# Designing a Minibinder for Endonuclease I

The target was Endonuclease I.

Target sequence: MEVSTGANLRSKHIPFEYETVKVPFTQPAKKRTYTPDFILLKNGIIIETKGRFTAKDREKHLWIQKQHPDLDIRFVFTNPNGKLYKGSPTSYAQWCKKHGFQYAKGVIPDEWIREGPREDRMKAVSELPRTKKGQQ

Starting binder sequence: GSDSDEELYEMLEDMGMDLIERYRDSGSTLSKEEFIAEAEAKMDRNLREMGLSSMAEIARRFFRSYLEEKLS

Computed backbone of the complex, before any changes:
């Protein structure tokens, strides 16, 4: 998924960064970081690609959402209709909708790429610590 | 443990988090112990449907521990 997403952005000449920042957050008794898959440079939207969307993933993103309200993290799923577990009444898409996360299937939507910059979102991204790979 | 044990535990975490979210959101009148008992019944049904009834004892211990930790 990450490889095809990056290739799609490159083929469209969309400026992006890949695995360049760390989002610090606290999850009970522990400081942690999350490294986003992609950041769209024009508008500061963070893109996270997911095949599986586990309880650990969901819990992490709920903590990040609470502690970083100015970050805009959106999910691109292989299958947004995937269920949280076998027999669950809840899909990844339904979970995202419930918790206020935007999502898409397979590729980053063109409307996300075309969104204009927002000062709060861009500032929030610019203040994040960088990974070593942040030389991309 | 084996790969199938790890997949079982991951599924139990996925189930437990979803059930807790619904419990908290629903305005349920169930006590914590009543909720856990209902959650364990759902787990037992899922294990039976998956042909994993032989795993019920270890699954129940893990699942109850998970639920109690997240509800604490």
């Amino acid at each position: 998924m990450e490889v095809s997403t990056g290739a799609n952005l490159r083929s469209k000449h969309i400026p992006f960064e890949y695995e360049t920042v760390k989002v610090p957050f606290t999850q009970p008794a522990k400081k942690r970081t999350y490294t986003p898959d992609f950041i769209l440079l024009k508008n500061g939207i963070i893109i996270e690609t997911k095949g599986r969307f586990t309880a650990k993933d969901r819990e992490k993103h709920l903590w990040i959402q609470k502690q970083h309200p100015d970050l805009d993290i959106r999910f691109v799923f292989t299958n947004p209709n995937g269920k949280l577990y076998k027999g669950s009444p809840t899909s990844y898409a339904q979970w995202c909708k419930k918790h206020g996360f935007q999502y898409a299937k397979g590729v980053i939507p063109d409307e996300w790429i075309r969104e204009g910059p927002r000062e709060d979102r861009m500032k929030a991204v610019s203040e994040l610590p960088r990974t070593k790979k942040g030389q991309q | 443990g084996s790969d199938s044990d790890e997949e079982l535990y991951e599924m139990l975490e996925d189930m437990g988090m979803d059930l807790i979210e619904r419990y908290r959101d629903s305005g349920s009148t169930l006590s914590k112990e009543e909720f856990i008992a209902e959650a364990e019944a759902k787990m037992d049904r899922n294990l039976r449907e998956m042909g994993l009834s032989s795993m019920a004892e270890i699954a129940r211990r893990f699942f109850r521990s998970y639920l109690e930790e997240k509800l604490s």

All structures and binding outcomes described here were predicted by computation, not measured.

## Charged side chains of helices 1 and 3

In the first trial, with Arg22Asn, the binder likely ranked below the starting design. Arg22, on binder helix 1, had only brushed target Pro89 and Thr90. Asn22 instead hydrogen-bonded to target Lys98, while binder Glu21 lost its salt bridge to that lysine. The short, neutral amide seemed a poor substitute for a long, basic side chain.

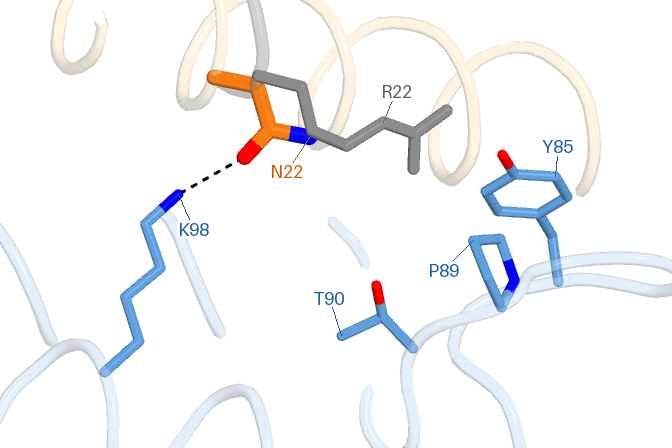
Arg22Asn, with the old side chain in gray, the new one in orange, and target Tyr85, Pro89, Thr90 and Lys98 in blue. In every panel, a dashed line is a polar contact in that particular model; the text counts only contacts that most of the models share.

For the Lys70Ala variant, the interface was predicted to bind worse. Shortening this helix 3 residue removed its salt bridge with target Glu59 and left it without a stable partner. Binder Asp18 gained a hydrogen bond to target Ser88, but this apparently did not compensate.

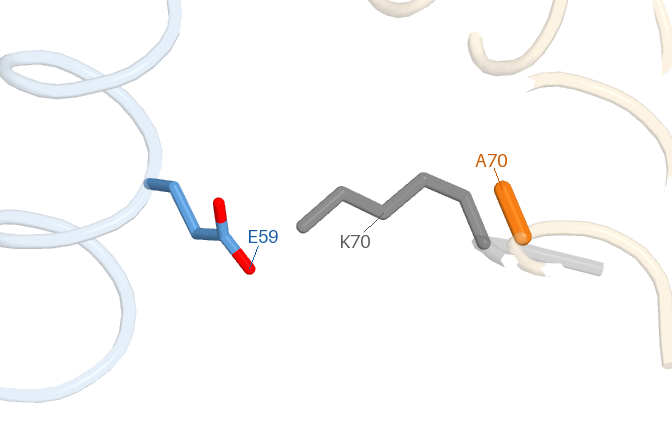
Lys70Ala beside target Glu59.

The Glu13Pro variant looked, in the model, like a worse binder than the starting design. Glu13 had formed a salt bridge with target Lys56, whereas proline merely grazed target Ala55. Proline also lacks a backbone amide hydrogen and may have destabilized helix 1. The bond from binder Asp18 to target Ser88 appeared here too.

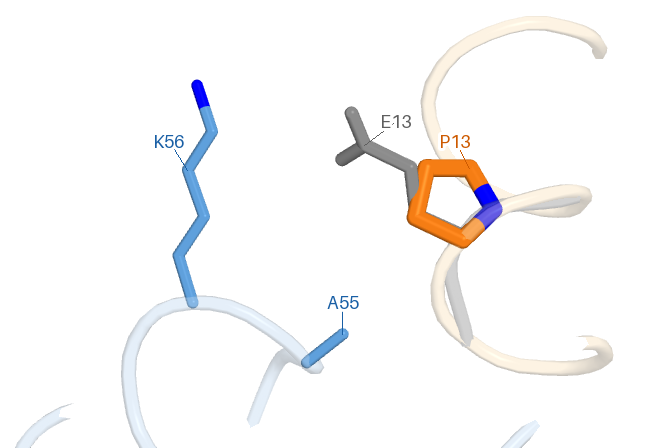
Glu13Pro with target Ala55 and Lys56.

With Asp14Asn, the binder likely ranked above the starting design, and the edit was carried forward. Asp14, on helix 1, had formed salt bridges with target Arg52 and Arg58 and rested against Thr54 and Tyr85. Asn14 gave up the bridges and the Tyr85 contact, but still touched Thr54, bonded to the backbone of target Ala55, and bonded through its own backbone to Arg58.

It also added a hydrogen bond to the backbone of target Leu84, and binder Arg22 gained one to target Thr90. An amide can donate as well as accept hydrogen bonds, which probably suited this backbone-lined site better than a charge did.

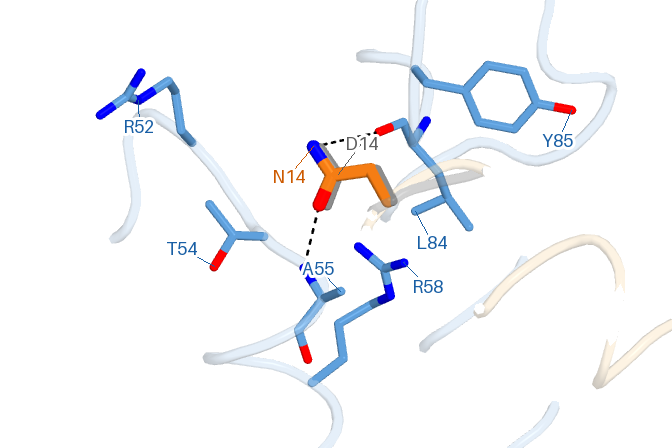
Asp14Asn among target Arg52, Thr54, Ala55, Arg58, Leu84 and Tyr85.

## Where helix 1 met the target's helices

For the Glu21Met variant, predicted binding was weaker than for the best design so far, which now carried Asn14. Glu21 had hydrogen-bonded to target Trp95 and His99 and formed a salt bridge with Lys98. Methionine lay against target Leu62 and His99, but nonpolar contact seemed unable to replace those polar bonds.

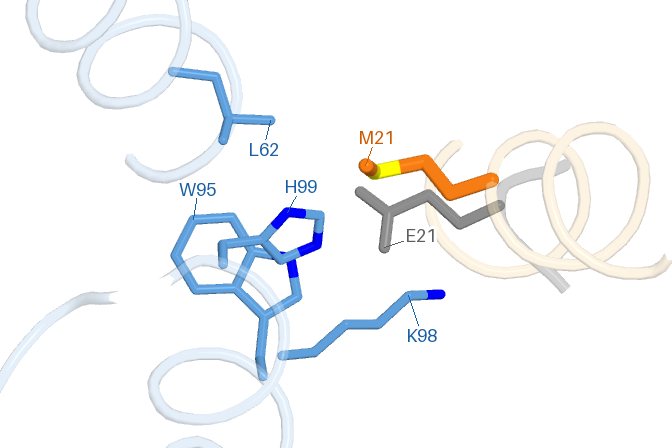
Glu21Met with target Leu62, Trp95, Lys98 and His99.

The Asp25Glu variant looked like neither a better nor a worse binder in the prediction, so Asp25 stayed. Glutamate preserved the salt bridge with target Lys98 and added some packing against it. The negative charge appeared to matter more than the length of the side chain.

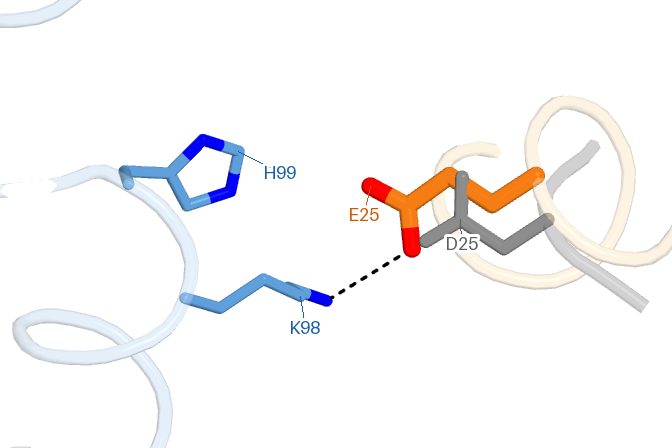
Asp25Glu near target Lys98 and His99.

With Met17Phe, the binder likely ranked above the best design so far, and Phe17 was kept alongside Asn14. Methionine had nestled against target Ala55, Arg58 and Glu59. Phenylalanine retained these contacts and also reached Leu62, suggesting that its rigid, hydrophobic ring covered this face of the target helix more fully.

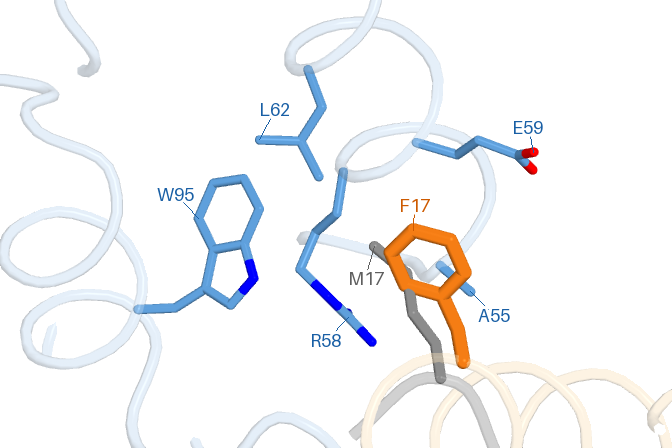
Met17Phe with target Ala55, Arg58, Glu59, Leu62 and Trp95.

For the Phe17Trp variant, the interface was expected to bind less well. Tryptophan still met target Ala55, Arg58 and Glu59 but, despite its greater size, lost Leu62. The shape of the ring therefore seemed more important than its bulk.

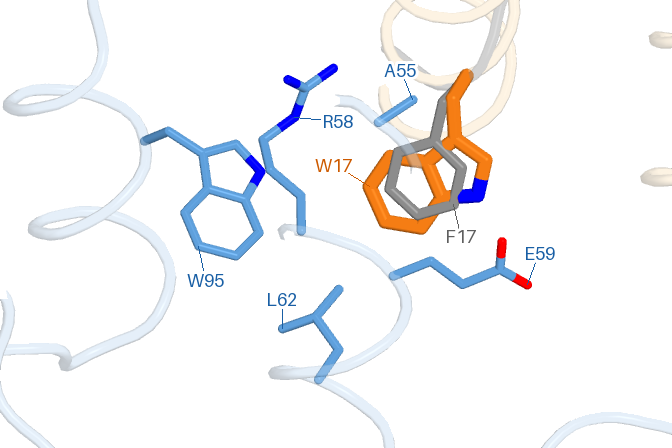
Phe17Trp with target Ala55, Arg58, Glu59, Leu62 and Trp95.

## The two ends of the helix 1 binding face

The Glu10His variant was modelled as a worse binder than the best design so far. Glu10 had formed a salt bridge with target Arg52 and leaned on Thr54, whereas histidine made only glancing contact with Arg52. Binder Glu7 took over the salt bridge, but binder Asn14 lost its bond to the backbone of target Leu84, so the cost may have spread beyond the edited position.

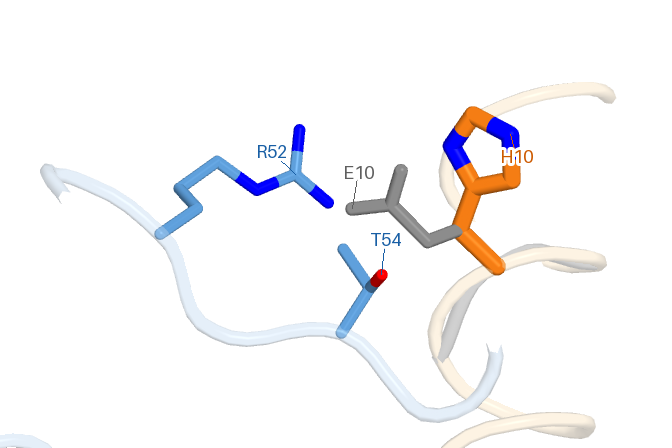
Glu10His beside target Arg52 and Thr54.

With Glu21Tyr, the binder likely ranked below the best design so far. In that design, Glu21 hydrogen-bonded to target Trp95 and His99, although it no longer paired with Lys98. Tyrosine exchanged those bonds for packing against Lys98 and His99. As with methionine, the result suggested that this site favored a good hydrogen-bond acceptor over added nonpolar surface.

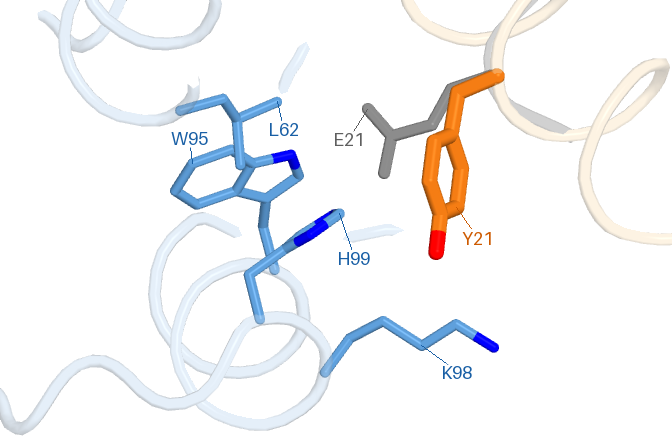
Glu21Tyr with target Leu62, Trp95, Lys98 and His99.

For the Glu10Tyr variant, computed binding was weaker. The ring lay against target Arg52 and Thr54 but could not reproduce the glutamate's salt bridge. Binder Glu7 again paired with Arg52, apparently an inadequate replacement for a charge at position 10.

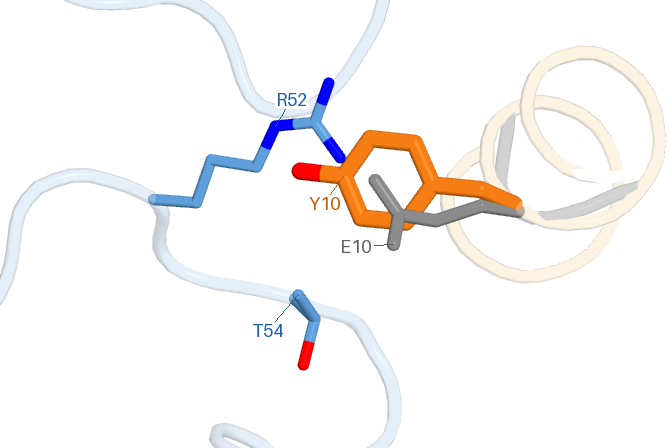
Glu10Tyr beside target Arg52 and Thr54.

## Around target Ala55 and the Leu84 to Thr90 loop

The Tyr66His variant looked like a far worse binder than the best design so far in the prediction. Tyr66, on helix 3, had only skimmed target Ala55, and histidine made no lasting contact with the target. These contacts did not explain so large a drop, although tyrosine may have supported the binder's own fold.

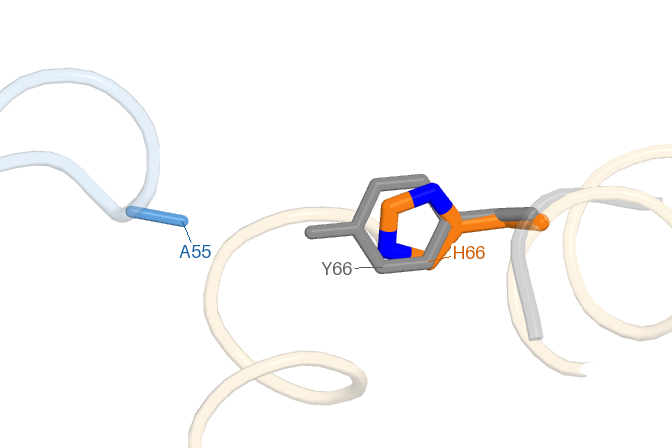
Tyr66His near target Ala55.

With Asp18Gln, the binder likely ranked far below the best design so far. Asp18, on helix 1, had sat against target Leu84 and Tyr85. The variant could not be placed reliably on the target, so its contacts were unknown. Either the extra length or the loss of charge might have disturbed the fit against the loop.

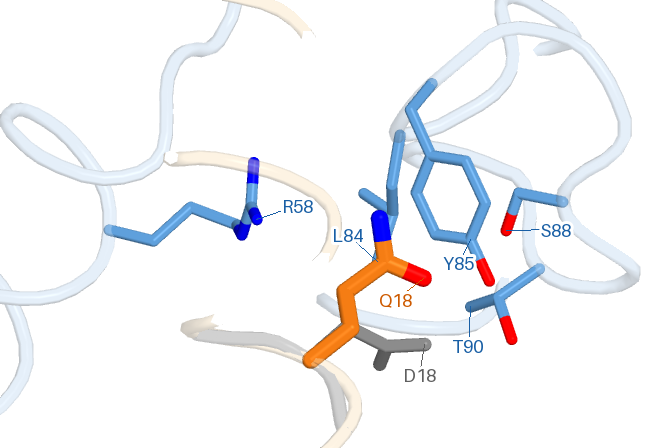
Asp18Gln laid onto the earlier design's pose, with target Arg58, Leu84, Tyr85, Ser88 and Thr90.

For the Met50Gln variant, the interface was predicted to bind better, and Gln50 joined Asn14 and Phe17. By this stage Met50, on helix 2, scarcely reached target Lys86, whereas glutamine settled against it. A polar side chain of similar length plausibly made a better neighbor for a charged loop residue.

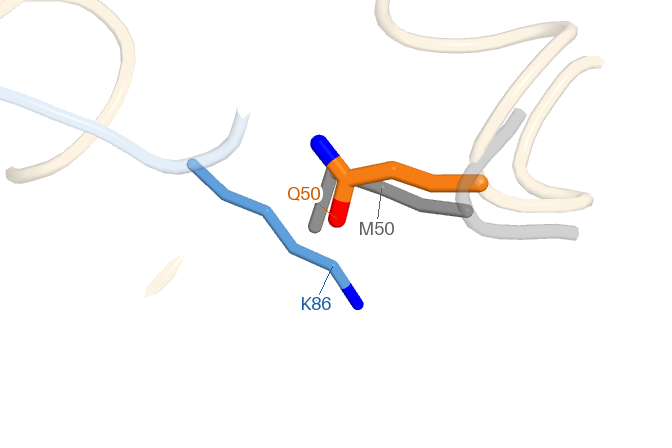
Met50Gln beside target Lys86.

The Arg22Lys variant looked about equal in predicted binding to the best design so far, and Arg22 was retained. Both side chains hydrogen-bonded to target Thr90. Together with the earlier asparagine trial, this suggested that either long, basic residue could serve here.

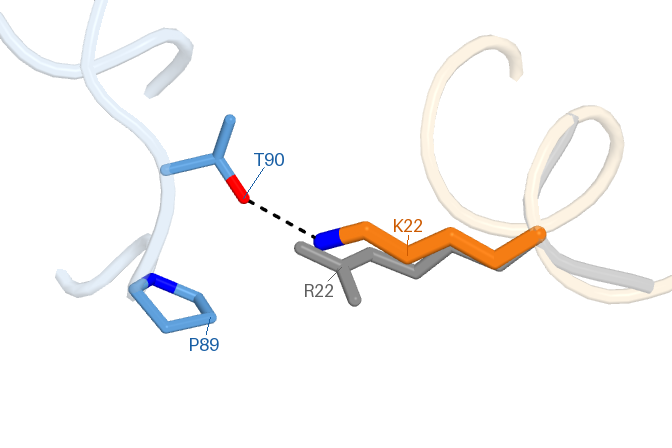
Arg22Lys near target Pro89 and Thr90.

## Helix 1 along target Arg52 to Leu62

With Asn14Phe, the binder likely ranked far below the best design so far. There, Asn14 bonded to the backbones of target Ala55 and Leu84, touched Tyr85, and bonded through its own backbone to Arg58. No dependable binding arrangement emerged for the variant. A bulky ring unable to form side-chain hydrogen bonds was presumably a poor fit for this polar site.

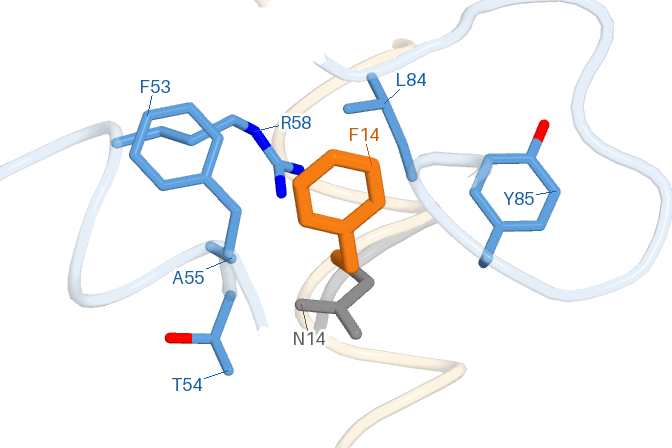
Asn14Phe laid onto the earlier design's pose, with target Phe53, Thr54, Ala55, Arg58, Leu84 and Tyr85.

For the Glu10Trp variant, the interface was computed to bind far worse. Like tyrosine, tryptophan rested on target Arg52 and Thr54 and left the salt bridge to binder Glu7. The loss of charge fitted all three replacements at position 10, but the contacts did not show why this one cost the most.

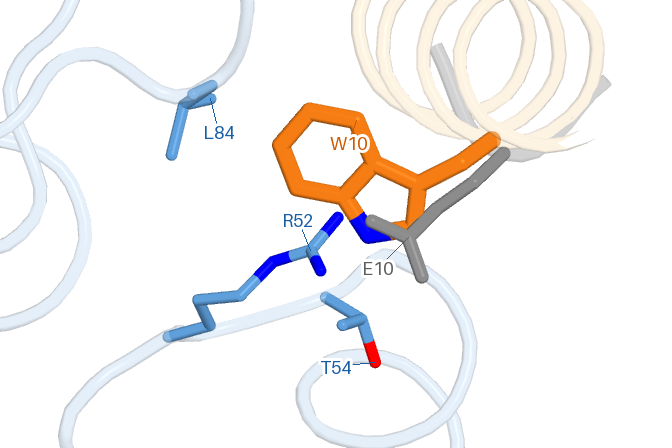
Glu10Trp with target Arg52, Thr54 and Leu84.

The Phe17His variant looked, as modelled, like a worse binder than the best design so far. Histidine kept contact with target Ala55 but lost Arg58, Glu59 and Leu62. Its smaller, more polar ring probably could not span the surface that phenylalanine had covered.

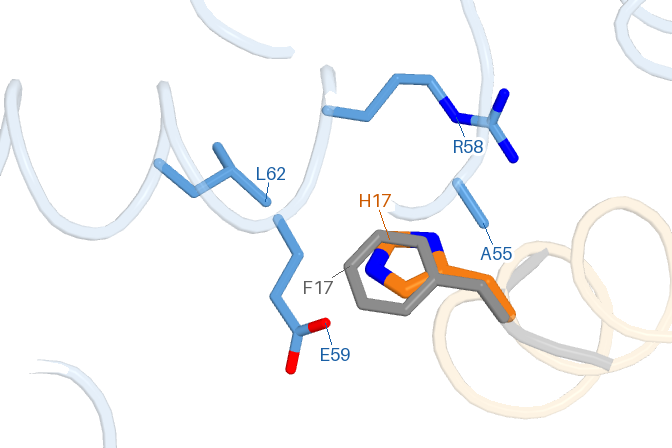
Phe17His with target Ala55, Arg58, Glu59 and Leu62.

## The interface as a whole

The best design overall was Asp14Asn/Met17Phe/Met50Gln. It ranked far above the starting design in predicted binding, and its interface was modelled with confidence.

Final binder sequence: GSDSDEELYEMLENMGFDLIERYRDSGSTLSKEEFIAEAEAKMDRNLREQGLSSMAEIARRFFRSYLEEKLS

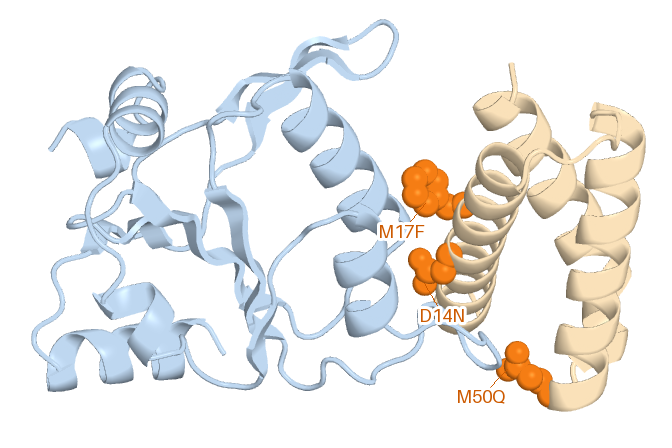
The final complex, with the target in pale blue, the binder in pale orange, and the side chains changed by Asp14Asn/Met17Phe/Met50Gln as orange spheres.

The predictions favored an interface carried mainly by binder helix 1. At its center, they preferred a small, neutral amide at position 14, bonding to the backbones of target Ala55 and Leu84, and phenylalanine at position 17, reaching from target Ala55 to Leu62. Binder Asp18 lay against target Leu84 and Tyr85. Binder Met11 and Met15 also contacted that tyrosine, but were never varied.

Around this center, the predictions favored acidic binder residues: Glu10 for target Arg52, Glu13 for target Lys56, Glu21 for target Trp95 and His99, and either acid at position 25 for target Lys98. They also favored arginine or lysine at binder position 22, near target Thr90. On the other binder helices, the preferred residues were Gln50 against target Lys86, Lys70 opposite target Glu59, and Tyr66, despite its slight contact. The unvaried binder Asn46 bonded to the backbone of target Lys86.

The edits to avoid, by these predictions, were aromatic rings at binder positions 10, 14 and 21, methionine at 21, tryptophan or histidine at 17, proline at 13, glutamine at 18, asparagine at 22, histidine at 66 and alanine at 70. Of the positions where a ring was introduced, only position 17 gained in predicted binding, and there the original side chain was already nonpolar.